Target, a bacterial lactate dehydrogenase: MDVAVVGATGDVGRQICTQLVERRVLPPTSRLQLVGRPDGRSSRATYGLAADLVDAYDEHAPLLDVALDPADVVADVVVVAAGRTAGTRPGESVDRHALAADNAQVFATYADALARHGSGREVVVVVSNPVELGVALLGDALGRHRVIGMGAWLDTLRFRREVAASIGVRRHRVGGFAVGQHGDDLVPLWSTVRIAGLDVAERRAEVARVRGPRTLATYADEIGAAKRALSTAAVQDLAEAFRLVDTWPPDVRLAARPWMTQQSGAKTAAGTASATIDLVETVLDGRDTVVAGQVLLDGEVTLAGAHVHGVLGVPVVLGPEGWTQVLLPALADDEHERLAAVARRITAAVAPWTERGSDEEVTR

Starting design, an 82-residue minibinder: MEDRDEEELEEGREVYERLKEAFENGTFTKKDFREMKRLDRFLFDLSYGNFDRNRELYKQIWRLLVDLRYLRREVLRFYRRR

The two are predicted to dock like this:
């Protein structure tokens, strides 16, 4: 019942820590480690956060402790939210390679520290981007079943919300998964959409209505076009740009809304934190639950005739020991084609940072 | 004082090792589970009393406490399986 949050004082890390305490996820007899760096600014911020949470929640807070040495991180669940984030100012471009390089060092530091000094049984939830890189590096070091990325779960919740909005129901009535990459290479699985209270015919009619006659073959182009339209609109009127998002189909809104929010310079860490805590609670609760998450595959999935040996966002059973089973259903042809291409792109993007390299890619 | 707390931690380790061995050997009982819960409370209180006073002892206690809580979850899974 003990949790460590690496990067506790980042925008997302602060939200994770605050929500864990406020929501009473951790009983008073547990510990929450607030993990920061030993440098003066990071250490002061980390101690400040501990004091702030005591001030707010002392009546029910767990033991709040500061850890500044990676070797001191000891918990049942370790949340990795440290590192650089993309786009901290409006209009700035993102150097994705430099972001990956900086954050690869963070992932490697904690992979080594947990492998040497951890309990040997922790479950790791990766929040930091690129989430797939974190899952690869930490999974290789700690055991692939104990490491899950939260990106696909956030994308799934966003997909369900956008579909629910188009149908006119609350999100909890909508099932479905978004898989693949946490980024532009996400794959909304329209074939998995379910709506509580509708029979098969009603569900099919609603999905056809809100999706239209489109397939994922044009999805990458639709995302690109949406981003260009939003860039133009936002220069003149930010409110009009957000209204423009509302005119698009749910799968386009799934990609466009978070992008527009980031481009506006807004900080929207609460949603990321809430999705992370869903996974933390699942592990701590000890019940097996189906979620979407980035996991390091070793042949559990076959796409385009080849076994996948890399990180991919997929539906999994998550429990107290990590993930145990991949539950990827039969895919529509357009979903299968896109997911196969995405799996290859993720593996290629991650390969420069791993010891195993590309020799674990799909067989020829 | 600190020597006493260090001795109490070592006594706690010995209890943990006996409980772990009993579980691994298939001889773990409901009385052992009650002792496990008492050990958890004892180690938590010992850690709390050393949180500011002795950081190194505090860290050692928590390493044991995390191990104990993992063992407890394994035991609970066994009982649920019946």
């Amino acid at each position: 019942m003990d949790v460590a949050v690496v990067g506790a004082t980042g925008d997302v890390g602060r939200q994770i820590c605050t929500q864990l305490v406020e929501r009473r996820v951790l009983p008073p007899t547990s510990r929450l480690q607030l993990v920061g760096r030993p440098d003066g600014r990071s250490s002061r911020a980390t101690y400040g956060l501990a004091a702030d949470l005591v001030d707010a929640y002392d009546e029910h807070a767990p033991l709040l402790d500061v850890a500044l040495d990676p070797a001191d991180v000891v918990a049942d669940v370790v949340v990795v939210a440290a590192g650089r984030t993309a786009g901290t100012r409006p209009g700035e471009s993102v150097d994705r390679h430099a972001l990956a390089a900086d954050n690869a060092q963070v992932f490697a530091t904690y992979a080594d520290a947990l492998a040497r000094h951890g309990s040997g049984r922790e479950v790791v939830v990766v929040v930091s981007n690129p989430v797939e890189l974190g899952v690869a590096l930490l999974g290789d070091a700690l055991g692939r079943h104990r490491v899950i990325g939260m990106g696909a779960w956030l994308d799934t919740l966003r997909f369900r919300r956008e579909v629910a909005a188009s149908i006119g129901v609350r999100r909890h009535r909508v099932g479905g998964f978004a898989v693949g990459q946490h980024g532009d290479d996400l794959v909304p699985l329209w074939s998995t959409v379910r709506i509580a209270g509708l029979d098969v015919a009603e569900r099919r009619a609603e999905v056809a209505r809100v999706r239209g006659p489109r397939t994922l073959a044009t999805y990458a182009d639709e995302i690109g076009a949406a981003k260009r339209a939003l860039s133009t609109a936002a220069v003149q009127d930010l409110a009009e740009a957000f209204r423009l998002v509302d005119t698009w189909p749910p799968d386009v809104r799934l990609a466009a809304r978070p992008w527009m929010t980031q481009q506006s310079g807004a900080k929207t860490a609460a949603g990321t934190a809430s999705a992370t805590i869903d996974l933390v609670e699942t592990v701590l609760d000890g019940r097996d639950t189906v979620v979407a998450g980035q996991v390091l595959l070793d042949g559990e999935v076959t796409l385009a005739g080849a076994h996948v040996h890399g990180v991919l966002g997929v539906p999994v059973v998550l429990g107290p020991e990590g993930w145990t089973q991949v539950l990827l259903p039969a895919l529509a042809d357009d979903e299968h084609e896109r997911l196969a291409a995405v799996a290859r792109r993720i593996t290629a993007a991650v390969a420069p940072w791993t010891e195993r390299g590309s020799d674990e890619e799909v067989t020829r | 004082m600190e020597d006493r707390d260090e001795e109490e931690l070592e006594e706690g380790r010995e209890v943990y090792e006996r409980l772990k061995e009993a579980f691994e050997n298939g001889t773990f009982t409901k009385k052992d589970f009650r002792e496990m819960k008492r050990l958890d409370r004892f180690l938590f209180d010992l850690s709390y009393g050393n949180f500011d006073r002795n950081r190194e002892l505090y860290k050692q206690i928590w390493r044991l406490l995390v191990d104990l809580r993992y063992l407890r979850r394994e035991v609970l899974r066994f009982y649920r399986r019946r």

The target site mixes nonpolar Leu63 and Val74 with acidic Asp2, Asp65, Asp72, Asp76 and Glu321 and basic Arg31 and Arg121. The binder meets it mainly through helix 3, helped by helix 2 and the connecting loop. All structures and binding outcomes here are computed predictions, not measurements.

How does the starting design fare with tyrosine 70 to arginine and arginine 77 to lysine, both in helix 3?

This mutant ranks worse. Binder Tyr70 rests against target Arg121, and arginine there brings like charges together. Binder Asp67 loses its salt bridge to Arg121, while Lys77 only grazes target Glu321, formerly a salt-bridge partner. Either change could be responsible.

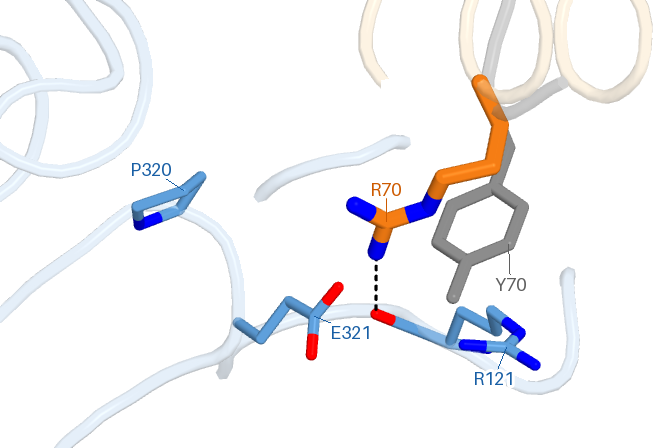
Tyrosine 70 to arginine near target Arg121 and Glu321, with the old side chain gray, the new one orange and target residues blue. These views use one predicted model apiece and draw its polar contacts as dashes; the text follows the consensus of the predictions, so the two can differ.

What about tyrosine 58 to tryptophan with tryptophan 62 to aspartate, in helix 3?

Predicted binding is greatly reduced. Binder Tyr58 ordinarily hydrogen-bonds to target Arg31 and Asp65, and binder Trp62 lies against target Asp2, Arg31 and Leu63. The mutant cannot be placed reliably, so disruption of these contacts is only an inference.

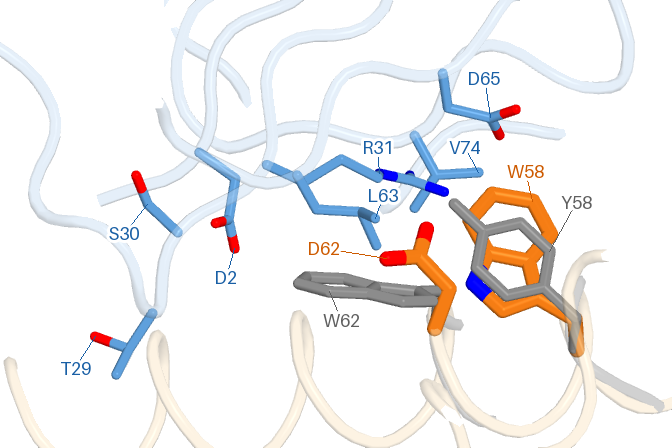
Tyrosine 58 to tryptophan and tryptophan 62 to aspartate, overlaid on the earlier pose near target Asp2, Arg31 and Asp65.

What follows from tryptophan 62 to threonine and valine 66 to histidine, one helical turn apart?

A weaker binder is expected. Threonine touches target Arg31 and Val74 but gives up Asp2 and Leu63. Histidine keeps valine's contact with target Val74 and adds Ala75 and Asp76, which may not make up for losing the broad tryptophan ring.

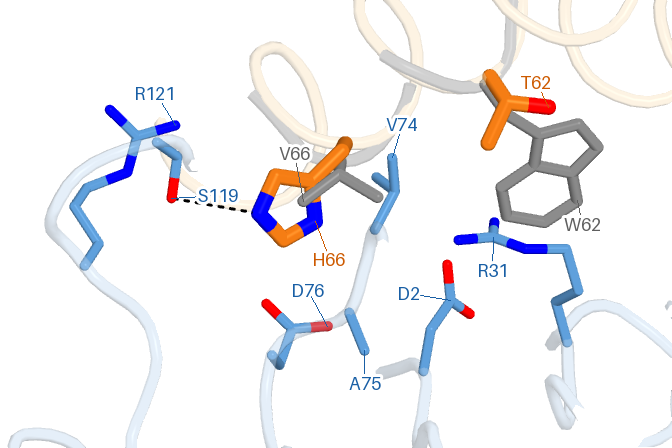
Tryptophan 62 to threonine and valine 66 to histidine, near target Arg31, Val74 and Asp76.

How does tyrosine 58 to aspartate rank when paired with glutamate 74 to leucine, farther along helix 3?

It ranks far worse. Aspartate forms a salt bridge with target Arg31 but loses tyrosine's contacts with target Leu63 and Asp65. Leucine removes a like-charge pairing with target Glu321, yet binder Arg77 loses its bridge to that residue. The losses apparently outweigh the gains.

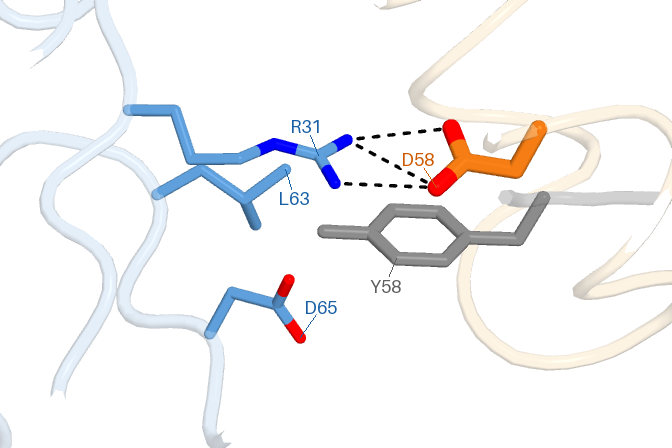
Tyrosine 58 to aspartate beside target Arg31, Leu63 and Asp65.

What happens with tyrosine 58 to tryptophan and neighboring lysine 59 to arginine?

This mutant is expected to bind much more weakly, and its placement is uncertain. Arginine preserves the charge that pairs binder Lys59 with target Asp72, so suspicion falls on the bulkier tryptophan, which lacks tyrosine's hydroxyl. Neither change is tested alone.

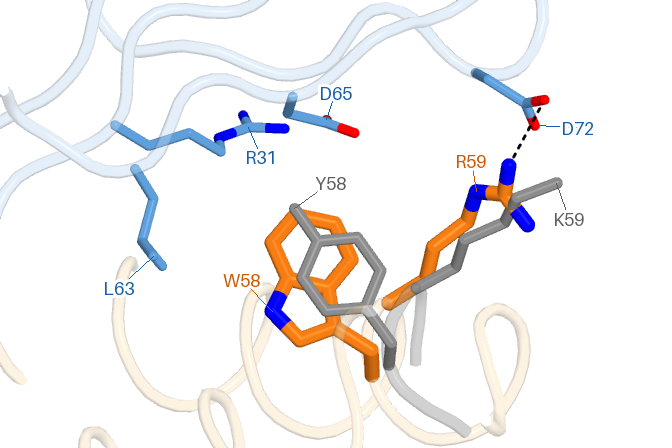
Tyrosine 58 to tryptophan and lysine 59 to arginine, overlaid on the earlier pose near target Arg31, Asp65 and Asp72.

What is the effect of phenylalanine 51 to tyrosine in the loop, with aspartate 67 to glutamate in helix 3?

Predicted binding is reduced. The ring at binder position 51 stays against target Asp65 but leaves Leu63, which binder Phe44 now touches. Glutamate keeps the salt bridge to target Arg121. These small shifts do not clearly explain the result.

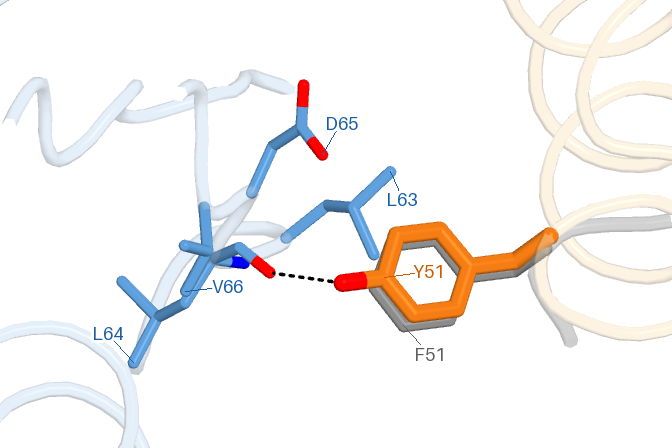
Phenylalanine 51 to tyrosine beside target Leu63 and Asp65.

How do glutamate 17 to glutamine, in helix 1, and valine 66 to asparagine fare?

The mutant ranks better and replaces the starting design as the running best. Asparagine keeps valine's contact with target Val74 and adds hydrogen bonds to target Asp76 and Arg121, while binder Trp62 gains one to target Asp2. An amide both donates and accepts hydrogen bonds, which plausibly suits this mixed-charge spot. Binder position 17 has no steady contact before or after, though it could contribute indirectly.

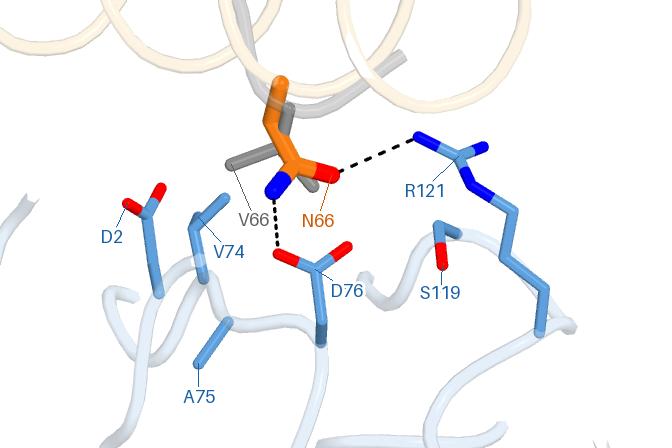
Valine 66 to asparagine among target Val74, Asp76 and Arg121.

On that background, what comes of tyrosine 48 to lysine, in helix 2, and phenylalanine 51 to glutamine?

Predicted binding is improved, and both changes join the running best. Where phenylalanine leaned on target Leu63 and Asp65, glutamine hydrogen-bonds to Asp65 and the Leu64 backbone. Binder Tyr48 had no steady contact, whereas Lys48 touches target Leu63, as does binder Phe44. Binder Arg55 gains a hydrogen bond to the backbone of target Val66. These gains seem to outweigh binder Tyr58 leaving Leu63 and binder Trp62 losing its new hydrogen bond.

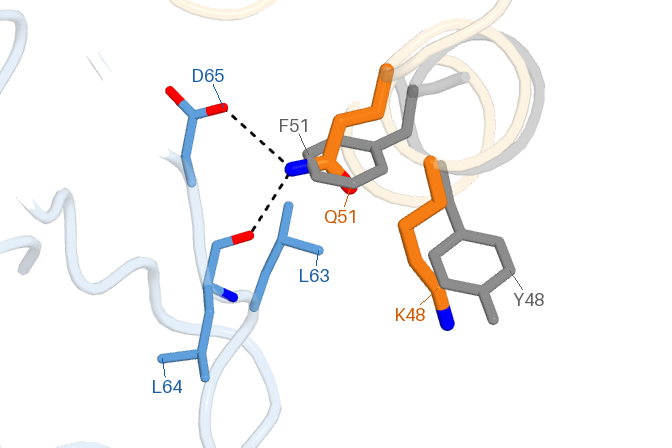
Tyrosine 48 to lysine and phenylalanine 51 to glutamine, beside target Leu63, Leu64 and Asp65.

What do glutamine 51 to phenylalanine and asparagine 66 to isoleucine do?

The mutant ranks below the running best. Phenylalanine touches target Leu63 and Asp65, and isoleucine touches target Val74 and Ala75. Neither side chain can make the amides' hydrogen bonds, a likely reason for the decline.

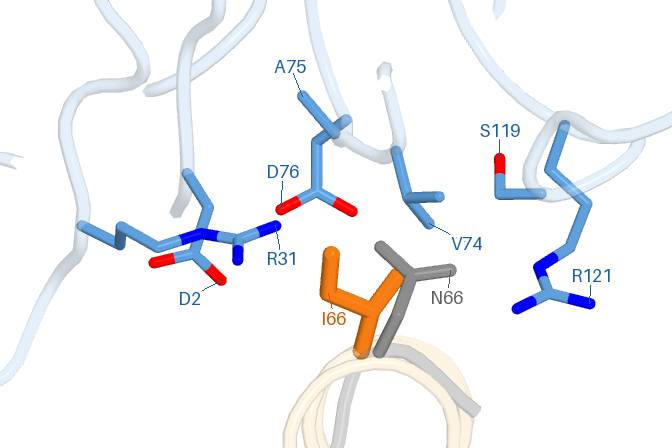
Asparagine 66 to isoleucine near target Val74, Ala75, Asp76 and Arg121.

How about phenylalanine 44 to lysine, in helix 2, with arginine 73 to glutamine, in helix 3?

A much weaker binder is expected, with no dependable bound arrangement. In the running best, Phe44 covers target Thr29 and Leu63, while binder Arg73 touches target Met1 and pairs with Asp76. Losing the ring, the charge or both may be the cause.

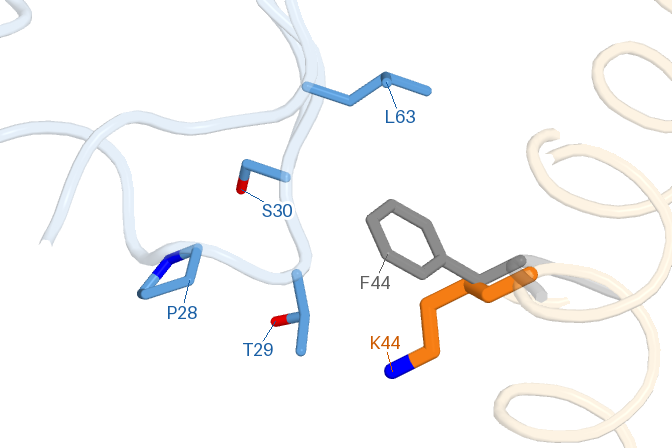
Phenylalanine 44 to lysine, overlaid on the earlier pose near target Thr29 and Leu63.

Where does aspartate 67 to glutamate rank when combined with arginine 77 to valine?

It ranks worse. Glutamate preserves the salt bridge to target Arg121, but short, uncharged valine loses the one to target Glu321. Binder Arg73 also loses its bridge to target Asp76, so the missing charge pairs probably matter.

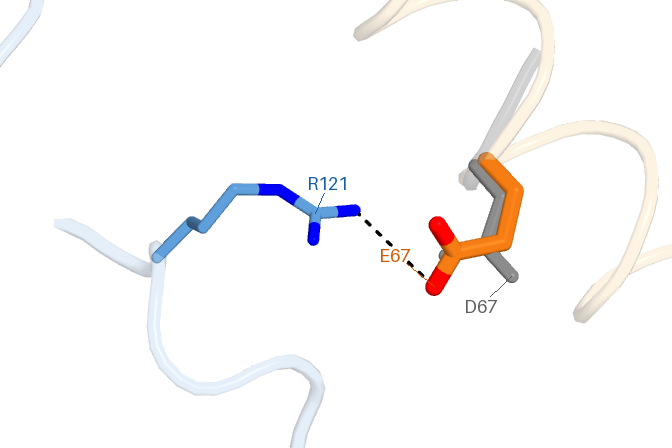
Aspartate 67 to glutamate beside target Arg121.

What results from arginine 55 to leucine and tyrosine 58 to glutamine, early in helix 3?

Predicted binding falls sharply, and no trustworthy placement emerges. Both original side chains engage target Asp65, arginine through a salt bridge and tyrosine through a hydrogen bond, so the changes may undo a shared anchor.

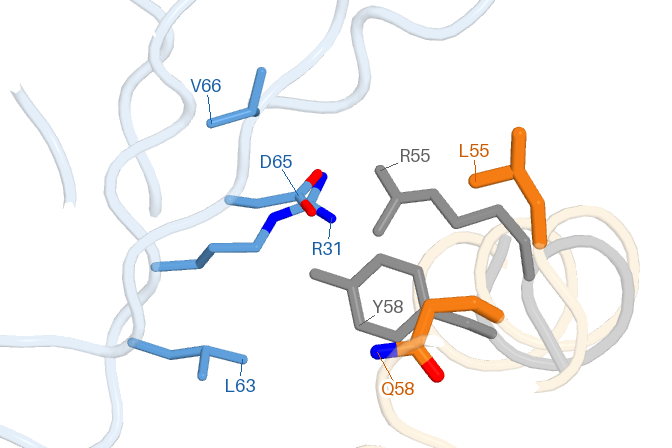
Arginine 55 to leucine and tyrosine 58 to glutamine, overlaid on the earlier pose near target Arg31, Asp65 and Val66.

How does the binder respond to asparagine 66 to glutamine and arginine 73 to glutamine?

It ranks far worse. The longer amide at position 66 trades hydrogen bonds with target Asp76 and Arg121 for one to the Ala75 backbone and contact with Ser119. Binder Gln73 only brushes target Met1 and forms no salt bridge. Target Asp76 thus loses both partners, which may explain the large drop.

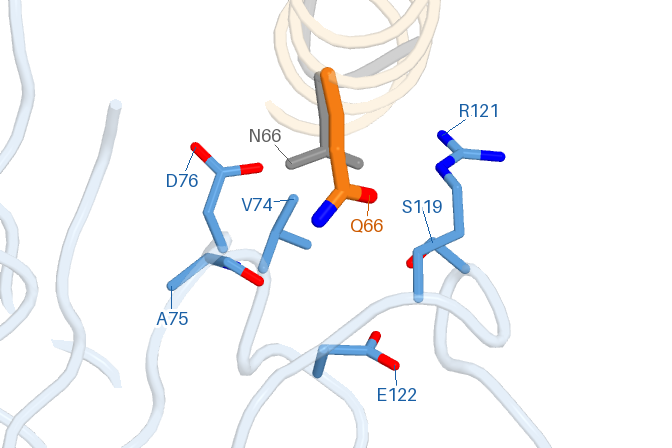
Asparagine 66 to glutamine near target Ala75, Asp76, Ser119 and Arg121.

What is predicted for tyrosine 70 to glutamate with arginine 77 to methionine?

Binding is expected to be much weaker. Glutamate might seem a match for target Arg121, but it removes the ring lying against that residue, and methionine cannot form a salt bridge with target Glu321. The mutant's position is too uncertain to confirm either explanation.

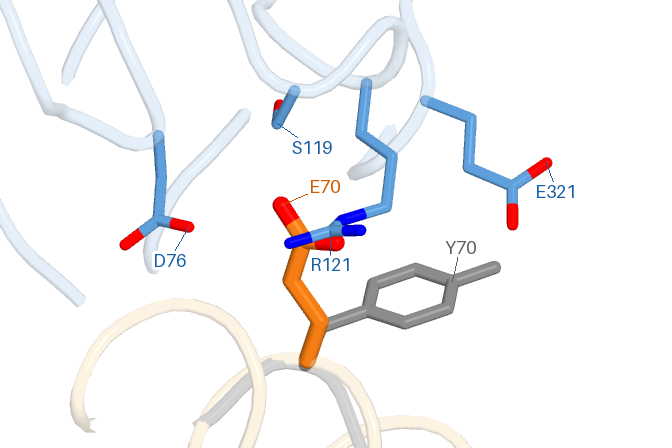
Tyrosine 70 to glutamate, overlaid on the earlier pose near target Arg121 and Glu321.

The overall best design carries glutamate 17 to glutamine, tyrosine 48 to lysine, phenylalanine 51 to glutamine and valine 66 to asparagine. It ranks far better than the start, and its interface is modelled with confidence.

Its sequence: MEDRDEEELEEGREVYQRLKEAFENGTFTKKDFREMKRLDRFLFDLSKGNQDRNRELYKQIWRLLNDLRYLRREVLRFYRRR

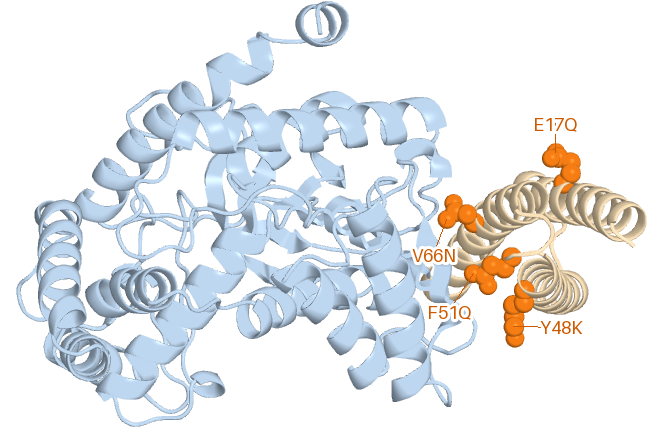
The final complex, with the target pale blue, the binder pale orange and side chains that differ from the start as orange spheres.

Against this target, the predictions favor binder amides where hydrogen-bond partners are in reach: glutamine at 51 for target Asp65 and the Leu64 backbone, and asparagine at 66 for target Asp76 and Arg121. They favor keeping the binder's aromatic Phe44, Tyr58, Trp62 and Tyr70, with Lys48 beside target Leu63. They also favor matched charges, with binder Arg55, Asp67, Arg73 and Arg77 facing target Asp65, Arg121, Asp76 and Glu321, respectively.

The predictions discourage replacing those rings, removing those arginines, placing a positive charge at binder position 70, or using a nonpolar or longer side chain at 66. Because every mutant carries two changes, each single-position preference remains an inference.